User: The target is a YdhG-like domain-containing protein from the Rhizobium/Agrobacterium group.

Target sequence: MMDMSGNINEFELYCQGKPPEARESLRPVRQIILDAVPSVSEGRVHFYLVCHFGGGSVAKLHLDAKQQVTITFVTGEDLTDPAKLLKGSSSVRTIKVTSAAVLGKHRDAIGDLLRQSFALISERFDGSENFITLRPDQPSP

Starting minibinder: MSEEEFKNAVRDFFFFRRQFFKLVRRIRKSGKPPTEDEKEELKFLLDFMIELLKAIMAYLKSQ

This is the structural model for those sequences.
């Protein structure tokens, strides 16, 4: 029986104070993330749960202003998205998971996007590192 | 929140700020008003920055 207690504490704290249906909507998406990219850790930043590898964000899981479950990829412009799930035009892309039916239909495609995001992040970040060293002649990420 | 979480929030804030202004510049360069999708994306990026600032402020006040 897999024990996810370290990551479950952050997820449970994120869900604290939210309606019960939000938790039930978030849980299957969280599970898809953890299944697809088991090497990530979870951390809370006020309004989202970041799924990170070292200092790199693989995905952010959150509720939007309409309480819709949202996955946000800071790697988004570099992801190959044949199912056309991603929204946005900057480097950041999002997926709105509006129902269990949407999630079931696109489960495999979402998992593939997560694995691509992890590959990009793990190329740039050491799992033990927490920041990017800035040099005077390079822009911030 | 921890010091590590604070550093990540600051880094995320500047990242989303960068994406926001990239989009603003692209819209201005187009010479057209922003589309409804572009307006929604601007609001999304701005909301992220605002919430990250709230988290950063809370950490600083706790120090």
């Amino acid at each position: 029986m897999m024990d996810m207690s370290g990551n479950i504490n952050e997820f449970e704290l994120y869900c604290q104070g939210k309606p019960p249906e939000a938790r039930e909507s978030l849980r299957p998406v969280r599970q898809i993330i953890l299944d697809a990219v088991p090497s990530v850790s979870e951390g809370r930043v006020h309004f989202y749960l970041v799924c990170h590898f070292g200092g790199g964000s693989v995905a952010k899981l959150h509720l939007d202003a309409k309480q819709q479950v949202t996955i946000t990829f800071v790697t988004g412009e570099d992801l190959t998205d044949p199912a056309k799930l991603l929204k946005g035009s900057s480097s950041v892309r999002t997926i709105k998971v509006t129902s269990a039916a949407v999630l079931g239909k696109h489960r495999d495609a979402i998992g593939d996007l997560l694995r691509q995001s992890f590959a990009l992040i793990s190329e740039r970040f050491d799992g033990s590192e927490n920041f990017i060293t800035l040099r005077p002649d390079q822009p911030s990420p | 929140m921890s010091e590590e979480e604070f550093k990540n929030a600051v880094r995320d804030f500047f990242f989303f700020r960068r994406q926001f202004f990239k989009l603003v510049r692209r819209i201005r360069k187009s010479g057209k008003p922003p589309t409804e999708d572009e307006k929604e994306e601007l609001k999304f990026l701005l909301d992220f920055m605002i919430e990250l600032l709230k988290a950063i402020m809370a950490y600083l006040k706790s120090q």

Expert: All structures and binding outcomes here are computed predictions, not measurements.

User: In the binder's second helix, Glu41 packs against target Gly88 and Ser89 and hydrogen-bonds to Ser89 and Ser90, while Phe44 rests on target Thr72 and Thr94. Do Glu41His and Phe44Asn together make a better binder?

Expert: No, a far worse one in the prediction, and no reliable pose emerges. Losing both a carboxylate suited to the serine loop and a large packing surface may be responsible, but the two effects cannot be separated.

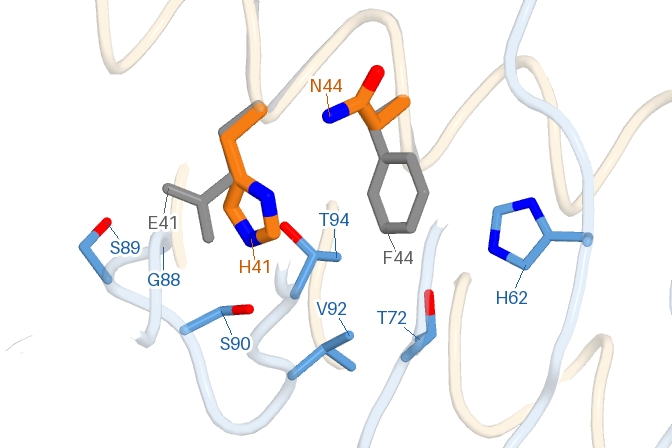
Glu41His and Phe44Asn laid onto the earlier pose near target Ser89, Ser90, Thr72 and Thr94, with old side chains gray, new ones orange and target residues blue. Each close-up shows one of several predicted models, with close polar atoms joined by dashes; a bond that most other predictions lack is treated as absent in the text.

User: Binder Glu5, in the first helix, lies near the like-charged target Glu10, and Lys54, in the second, grazes target His46. Are Glu5Gly and Lys54Ile likely to reinforce the interaction?

Expert: No, they likely undermine it. The pose is too uncertain to reveal new contacts. Glycine removes the repelling charge but tends to loosen helices, though either mutation could be at fault.

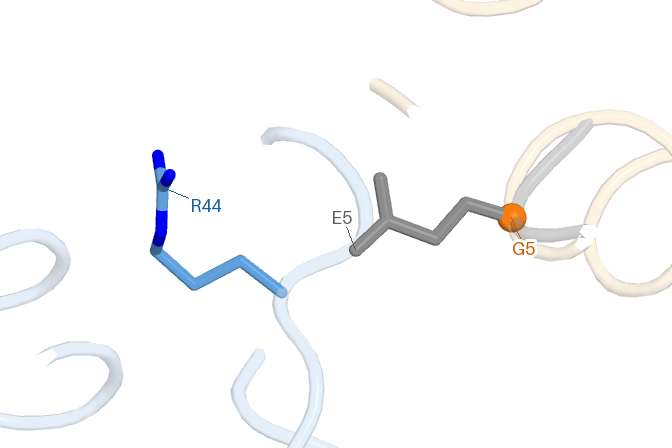
Glu5Gly laid onto the earlier pose, with target Arg44.

User: Binder Glu51, in the second helix, hydrogen-bonds to target His46 and packs against His46 and Phe47. Is the Glu51Tyr variant worse at binding than the running best?

Expert: Yes, it is predicted to be worse, so the starting design remains the running best. Its placement is uncertain, but a bulky ring may be a poor substitute for a flexible carboxylate that accepts a hydrogen bond from histidine.

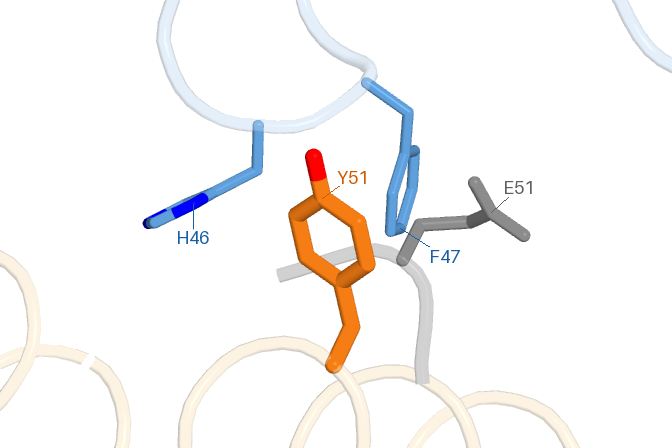
Glu51Tyr with target His46 and Phe47.

User: Binder Ala58, late in the second helix, has no lasting target contact. Would you expect Ala58Glu to destabilise the complex?

Expert: No, the complex is likely stabilised, and this variant becomes the running best. The pose shifts, Glu58 just brushes target His46, and binder Leu52 gains packing on target Phe47. The benefit may come from the repositioning, since so light a touch explains little.

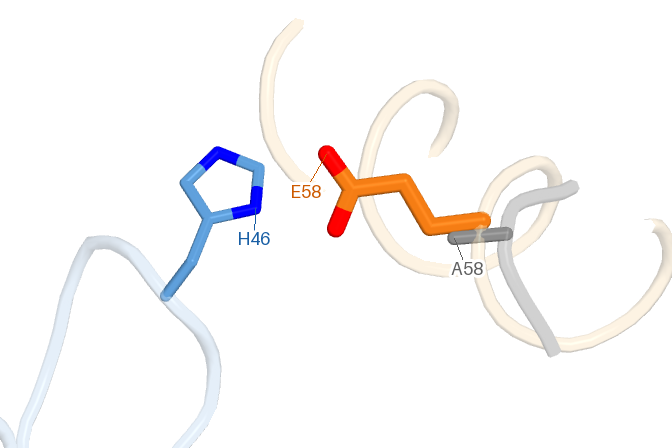
Ala58Glu with target His46.

User: In the first helix, binder Glu5 sits near target Glu10, and Asn8 skims target Gly55. Report the expected binding outcome of Glu5Tyr with Asn8Met.

Expert: Likely improved relative to the running best, and both are carried forward. Tyr5 packs against target Gly43, Val45, His52 and Phe131 and hydrogen-bonds to His52. Met8 lies against target Val50, His52, Gly55 and Phe131, while binder Leu52 gives up its contact with target Phe47. The larger side chains probably help by covering a fairly hydrophobic patch, with the like charge also gone, but neither can claim the gain alone.

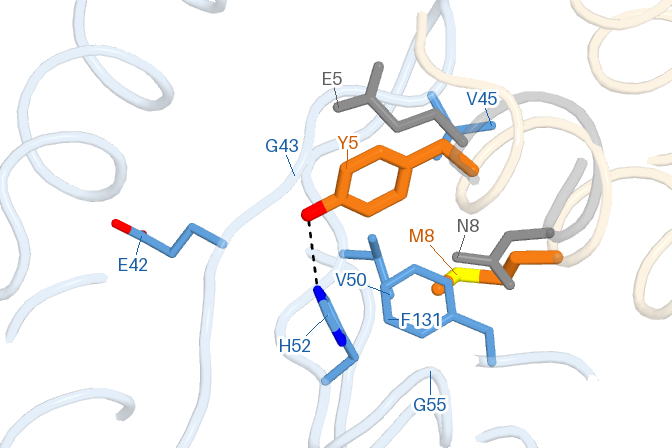
Glu5Tyr and Asn8Met with target Gly43, Val45, Val50, His52, Gly55 and Phe131.

User: Binder Phe15, midway along the first helix, packs on target Val74, Ser91 and Val92, and binder Glu51 bonds to target His46. Do Phe15Leu and Glu51Ala make a better binder?

Expert: No, the predicted binding is much worse. Leu15 reaches only target Val74, and Ala51 still touches target His46 and Phe47 but cannot form the hydrogen bond. Either loss could matter, and contacts gained elsewhere apparently do not compensate.

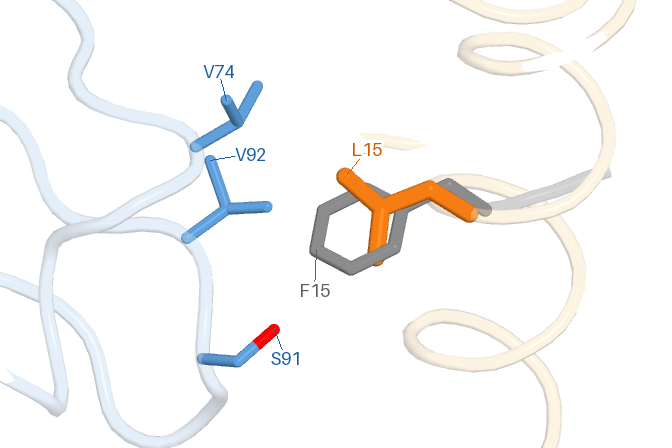
Phe15Leu with target Val74, Ser91 and Val92.

User: Binder Leu23, in the first helix, is only just in reach of target Ser89, while Glu51 meets target His46 and Phe47. Are Leu23Ile and Glu51Ile likely to reinforce the interaction?

Expert: No, they likely undermine it badly. Ile23 packs on target Ser90, and Ile51 touches target His46 without a hydrogen bond. The pose moves, breaking binder Tyr5's bond to target His52, Phe48's contact with target His62 and Leu52's with target Tyr48. Isoleucine's branching near the backbone may fit poorly at either position.

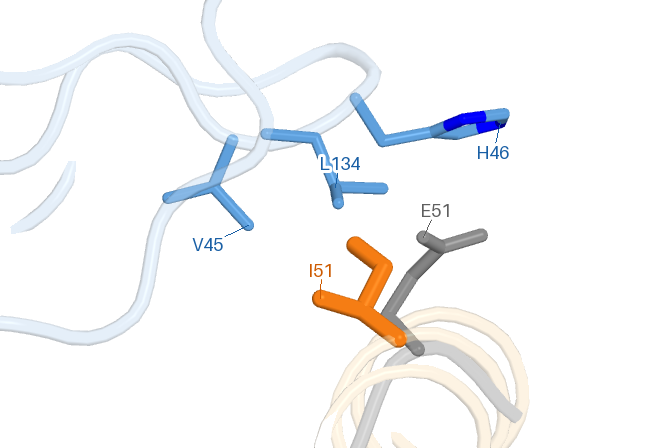
Glu51Ile with target Val45, His46 and Leu134, the earlier binder laid onto the new pose.

User: Binder Phe48, in the middle of the second helix, packs against target Phe47, Tyr48, Lys60 and His62. Is the Phe48Asn variant worse at binding than the running best?

Expert: Yes, far worse according to the prediction. Asn48 hydrogen-bonds to and packs on target Tyr48 but misses the other partners. The binder shifts, gaining a salt bridge from its Glu40 to target Lys96 while its Tyr5 leaves target Gly43 and His52. This largely aromatic site seems to need a broad ring that a small amide cannot replace.

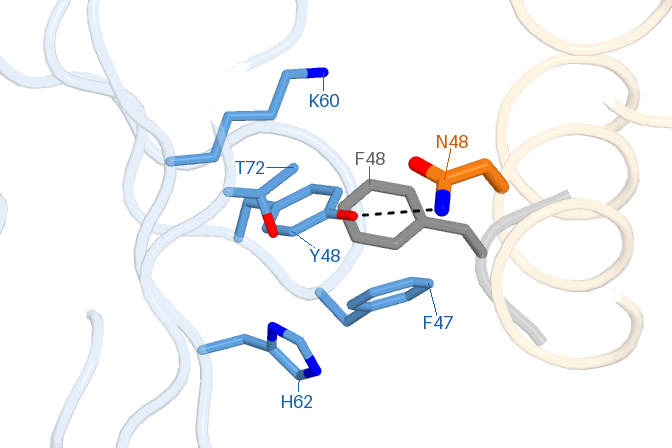
Phe48Asn with target Phe47, Tyr48, Lys60 and His62.

User: One helical turn along, binder Leu52 packs on target Tyr48. Would you expect Leu52Phe to destabilise the complex?

Expert: Yes, it is likely destabilised severely. Phe52 retains target Tyr48 and also reaches Lys60, but binder Glu51 loses its hydrogen bond to target His46, and binder Ala55 loses its packing there. The extra bulk may pry this stretch of helix away from the histidine.

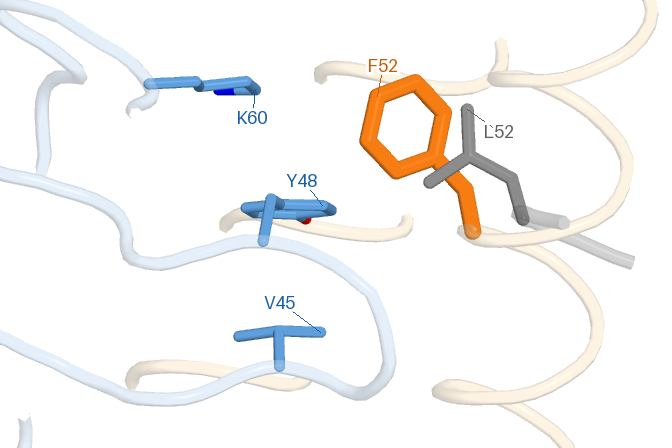
Leu52Phe with target Val45, Tyr48 and Lys60.

User: Binder Arg26, late in the first helix, packs on target Ser89 and hydrogen-bonds to its side chain and backbone. Report the expected binding outcome of Arg26Glu.

Expert: Likely much impaired relative to the running best. Glu26 makes no persistent contact with the target. Arginine is long and donates hydrogen bonds, whereas glutamate is shorter and only accepts them, which probably leaves it unable to hold this loop in the same way.

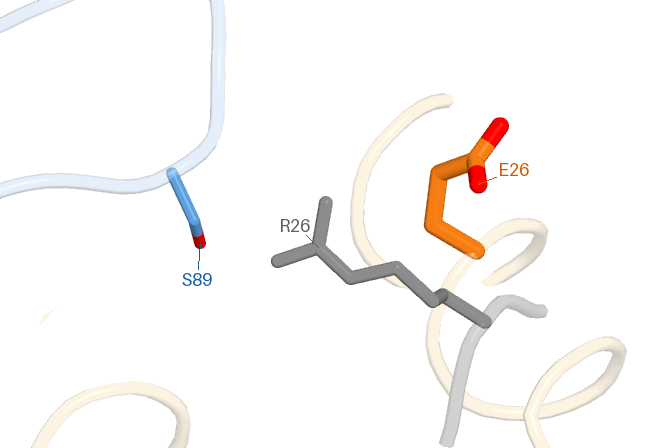
Arg26Glu with target Ser89.

User: Binder Asp12, in the first helix, hydrogen-bonds to target Tyr48 and forms a salt bridge with target Lys60. Does Asp12Glu make a better binder?

Expert: No, it is modelled as a far worse one. Glu12 preserves both interactions, so its own contacts do not explain the drop. However, binder Glu51 loses its bond and packing with target His46. The added methylene may alter the spacing between the proteins enough to disturb that site.

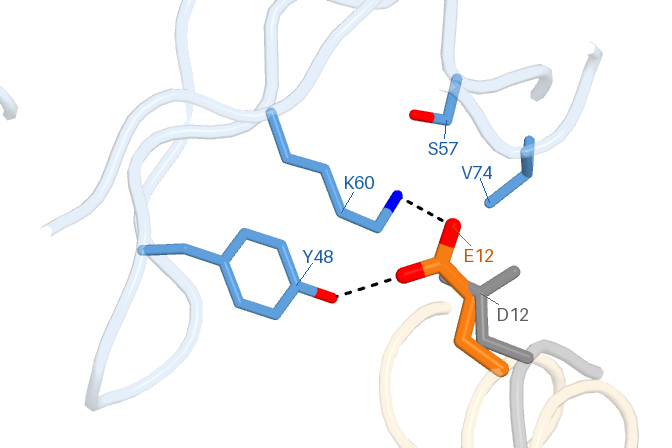
Asp12Glu with target Tyr48, Ser57, Lys60 and Val74.

User: Binder Phe15 covers target Val74, Ser91 and Val92, and Ala55, in the second helix, rests on target His46. Are Phe15Asn and Ala55Tyr likely to reinforce the interaction?

Expert: No, they likely undermine it heavily. Asn15 hardly reaches the ring's former partners, Tyr55 packs on target Val45 instead of His46, and binder Met8 loses target Val50. Poor coverage of the valines would fit the earlier Phe15Leu variant too, but both carry another mutation.

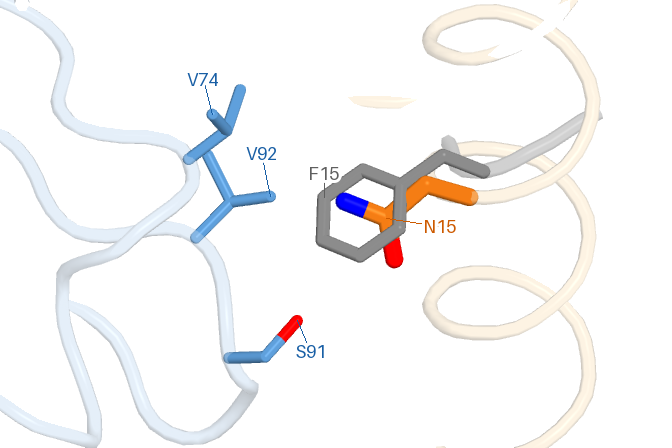
Phe15Asn with target Val74, Ser91 and Val92.

User: Binder Glu51 and Ala55 both contact target His46, and Glu51 also touches target Phe47. Is the variant with Glu51Val and Ala55Asn worse at binding than the running best?

Expert: Yes, it is predicted to be much worse. Val51 has no stable contact, Asn55 merely grazes target Arg44 and His46, and binder Phe48 comes off target Phe47. The pair seems to release this target loop, and both new residues are less suited to a helix than the old ones.

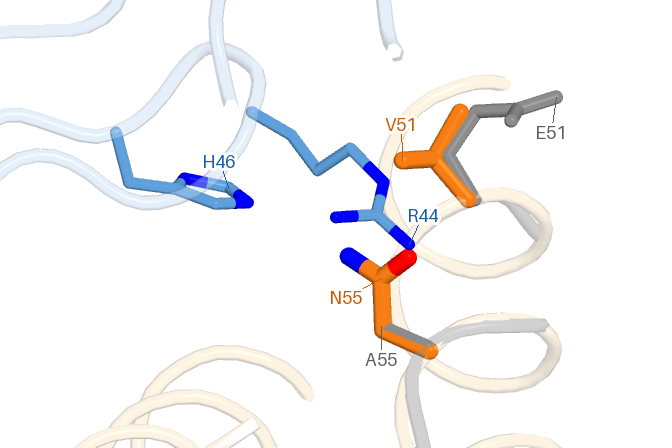
Glu51Val and Ala55Asn with target Arg44 and His46, the earlier binder laid onto the new pose.

User: Binder Glu4, at the start of the first helix, packs on target Phe131. Would you expect Glu4Lys to destabilise the complex?

Expert: No, the complex is likely stabilised, making this the running best. Lys4 keeps the packing and adds a salt bridge to target Glu129. Binder Arg11 also gains contact with target Ser140, though Met8 loses target Val50. Lysine probably suits this spot because its hydrocarbon stem can lie on the ring while its positive tip meets the acid.

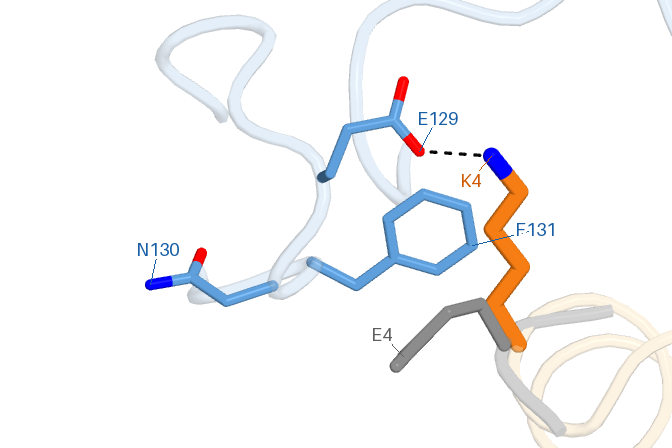
Glu4Lys with target Glu129, Asn130 and Phe131.

User: Binder Arg11, in the first helix, hydrogen-bonds to the backbone of target Gly55 and packs on target Ser140. Binder Ala55 touches target His46. Report the expected binding outcome of Arg11Tyr with Ala55Leu.

Expert: Likely greatly impaired relative to the running best. Tyr11 loses the backbone bond and only brushes target Arg124 and Leu134, while Leu55 packs on target Val45 and His46. The pose changes, taking binder Tyr5 off target Val45 and Val50, and Phe15 off target Ser91. The lost bond, the added bulk or both could be responsible.

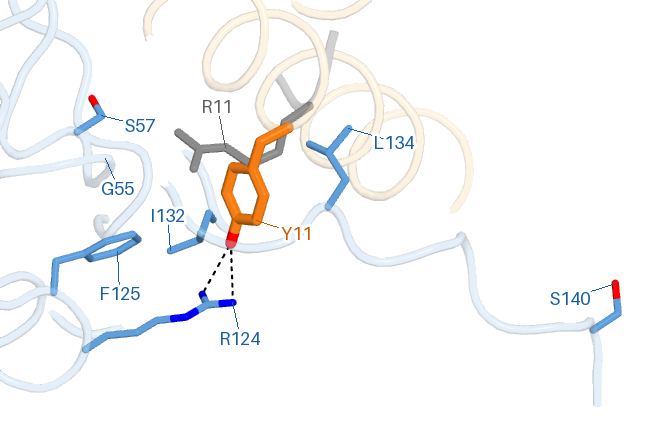
Arg11Tyr with target Gly55, Arg124, Leu134 and Ser140.

User: Binder Gln19, in the first helix, packs on target Ser90 and Ser91 and hydrogen-bonds to Ser91's side chain and backbone. Binder Lys43, in the second, has no regular target contact. Do Gln19Glu and Lys43Glu make a better binder?

Expert: No, predicted binding is about the same, and neither is carried forward. Glu19 reproduces glutamine's contacts, probably because it has a similar shape and can still accept hydrogen bonds. Glu43 stays clear of the target, and small gains and losses elsewhere appear to balance.

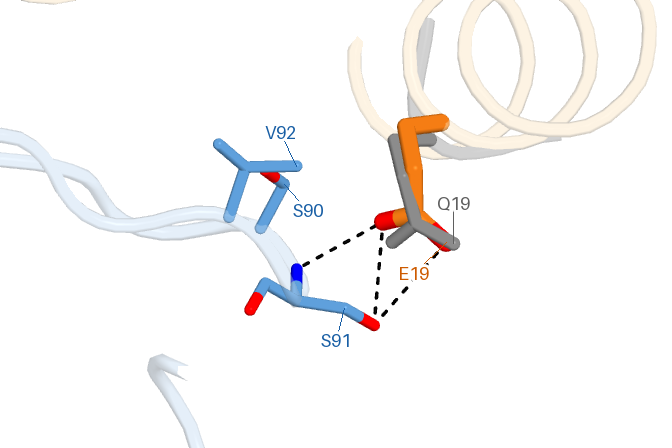
Gln19Glu with target Ser90, Ser91 and Val92.

User: Binder Glu41 packs on target Gly88 and Ser89 and hydrogen-bonds to the side chains and backbones of Ser89 and Ser90. Is Glu41Leu likely to reinforce the interaction?

Expert: No, it likely undermines it severely. Leu41 finds no steady partner, binder Gln19 loses its bonds to target Ser91, and binder Phe16 leaves target Val74. The carboxylate seems to anchor the serine loop, consistent with the earlier variant containing Glu41His.

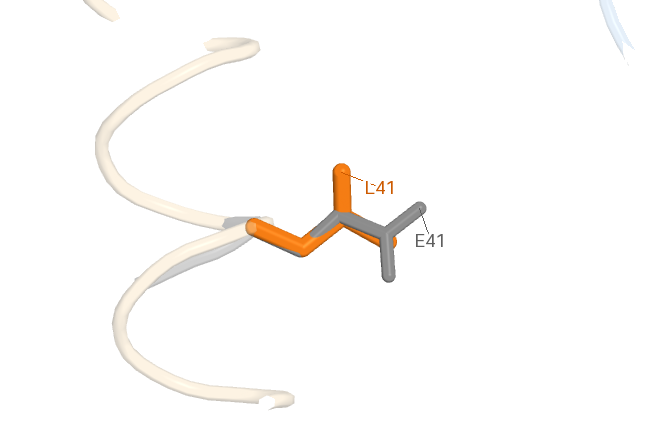
Glu41Leu, with the earlier binder laid onto the new pose and no target residue near enough to draw.

User: Which design is best overall?

Expert: The one carrying Ala58Glu, Glu5Tyr, Asn8Met and Glu4Lys. It is predicted to bind far better than the starting design, with a confidently modelled interface.

Its sequence: MSEKYFKMAVRDFFFFRRQFFKLVRRIRKSGKPPTEDEKEELKFLLDFMIELLKAIMEYLKSQ

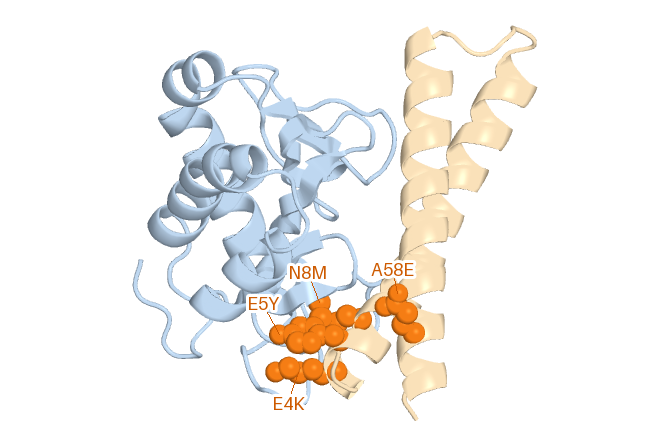
The whole final complex, with the target pale blue, the binder pale orange and side chains that differ from the start as orange spheres.

User: What does this target want from a binder?

Expert: At the start of the binder's first helix, the predictions favor Tyr5 and Met8 together covering the target surface around Val45, His52 and Phe131, with a positive Lys4 facing target Glu129.

In the centre, they favor an aromatic binder Phe48 against target Phe47, Tyr48, Lys60 and His62, a moderately sized Leu52 beside it, and a short acid, Asp12, for target Tyr48 and Lys60. Binder Phe15 on the target's valines and Arg11 at target Gly55 also look worth keeping, though they change only alongside other mutations.

The target's Ser89 to Ser91 loop favors hydrogen-bonding partners: binder Arg26, Glu41, and glutamine or glutamate at 19. Near target His46, the predictions favor binder Glu51, a nearby Glu58 and, less certainly, a small Ala55.

They argue against replacing Glu41 or Glu51 with hydrophobic or aromatic residues, reversing Arg26's charge, trading Phe48 for a small polar residue, or enlarging Asp12 or Leu52. Even a mutation that keeps its own contacts can weaken predicted binding while contacts elsewhere slip.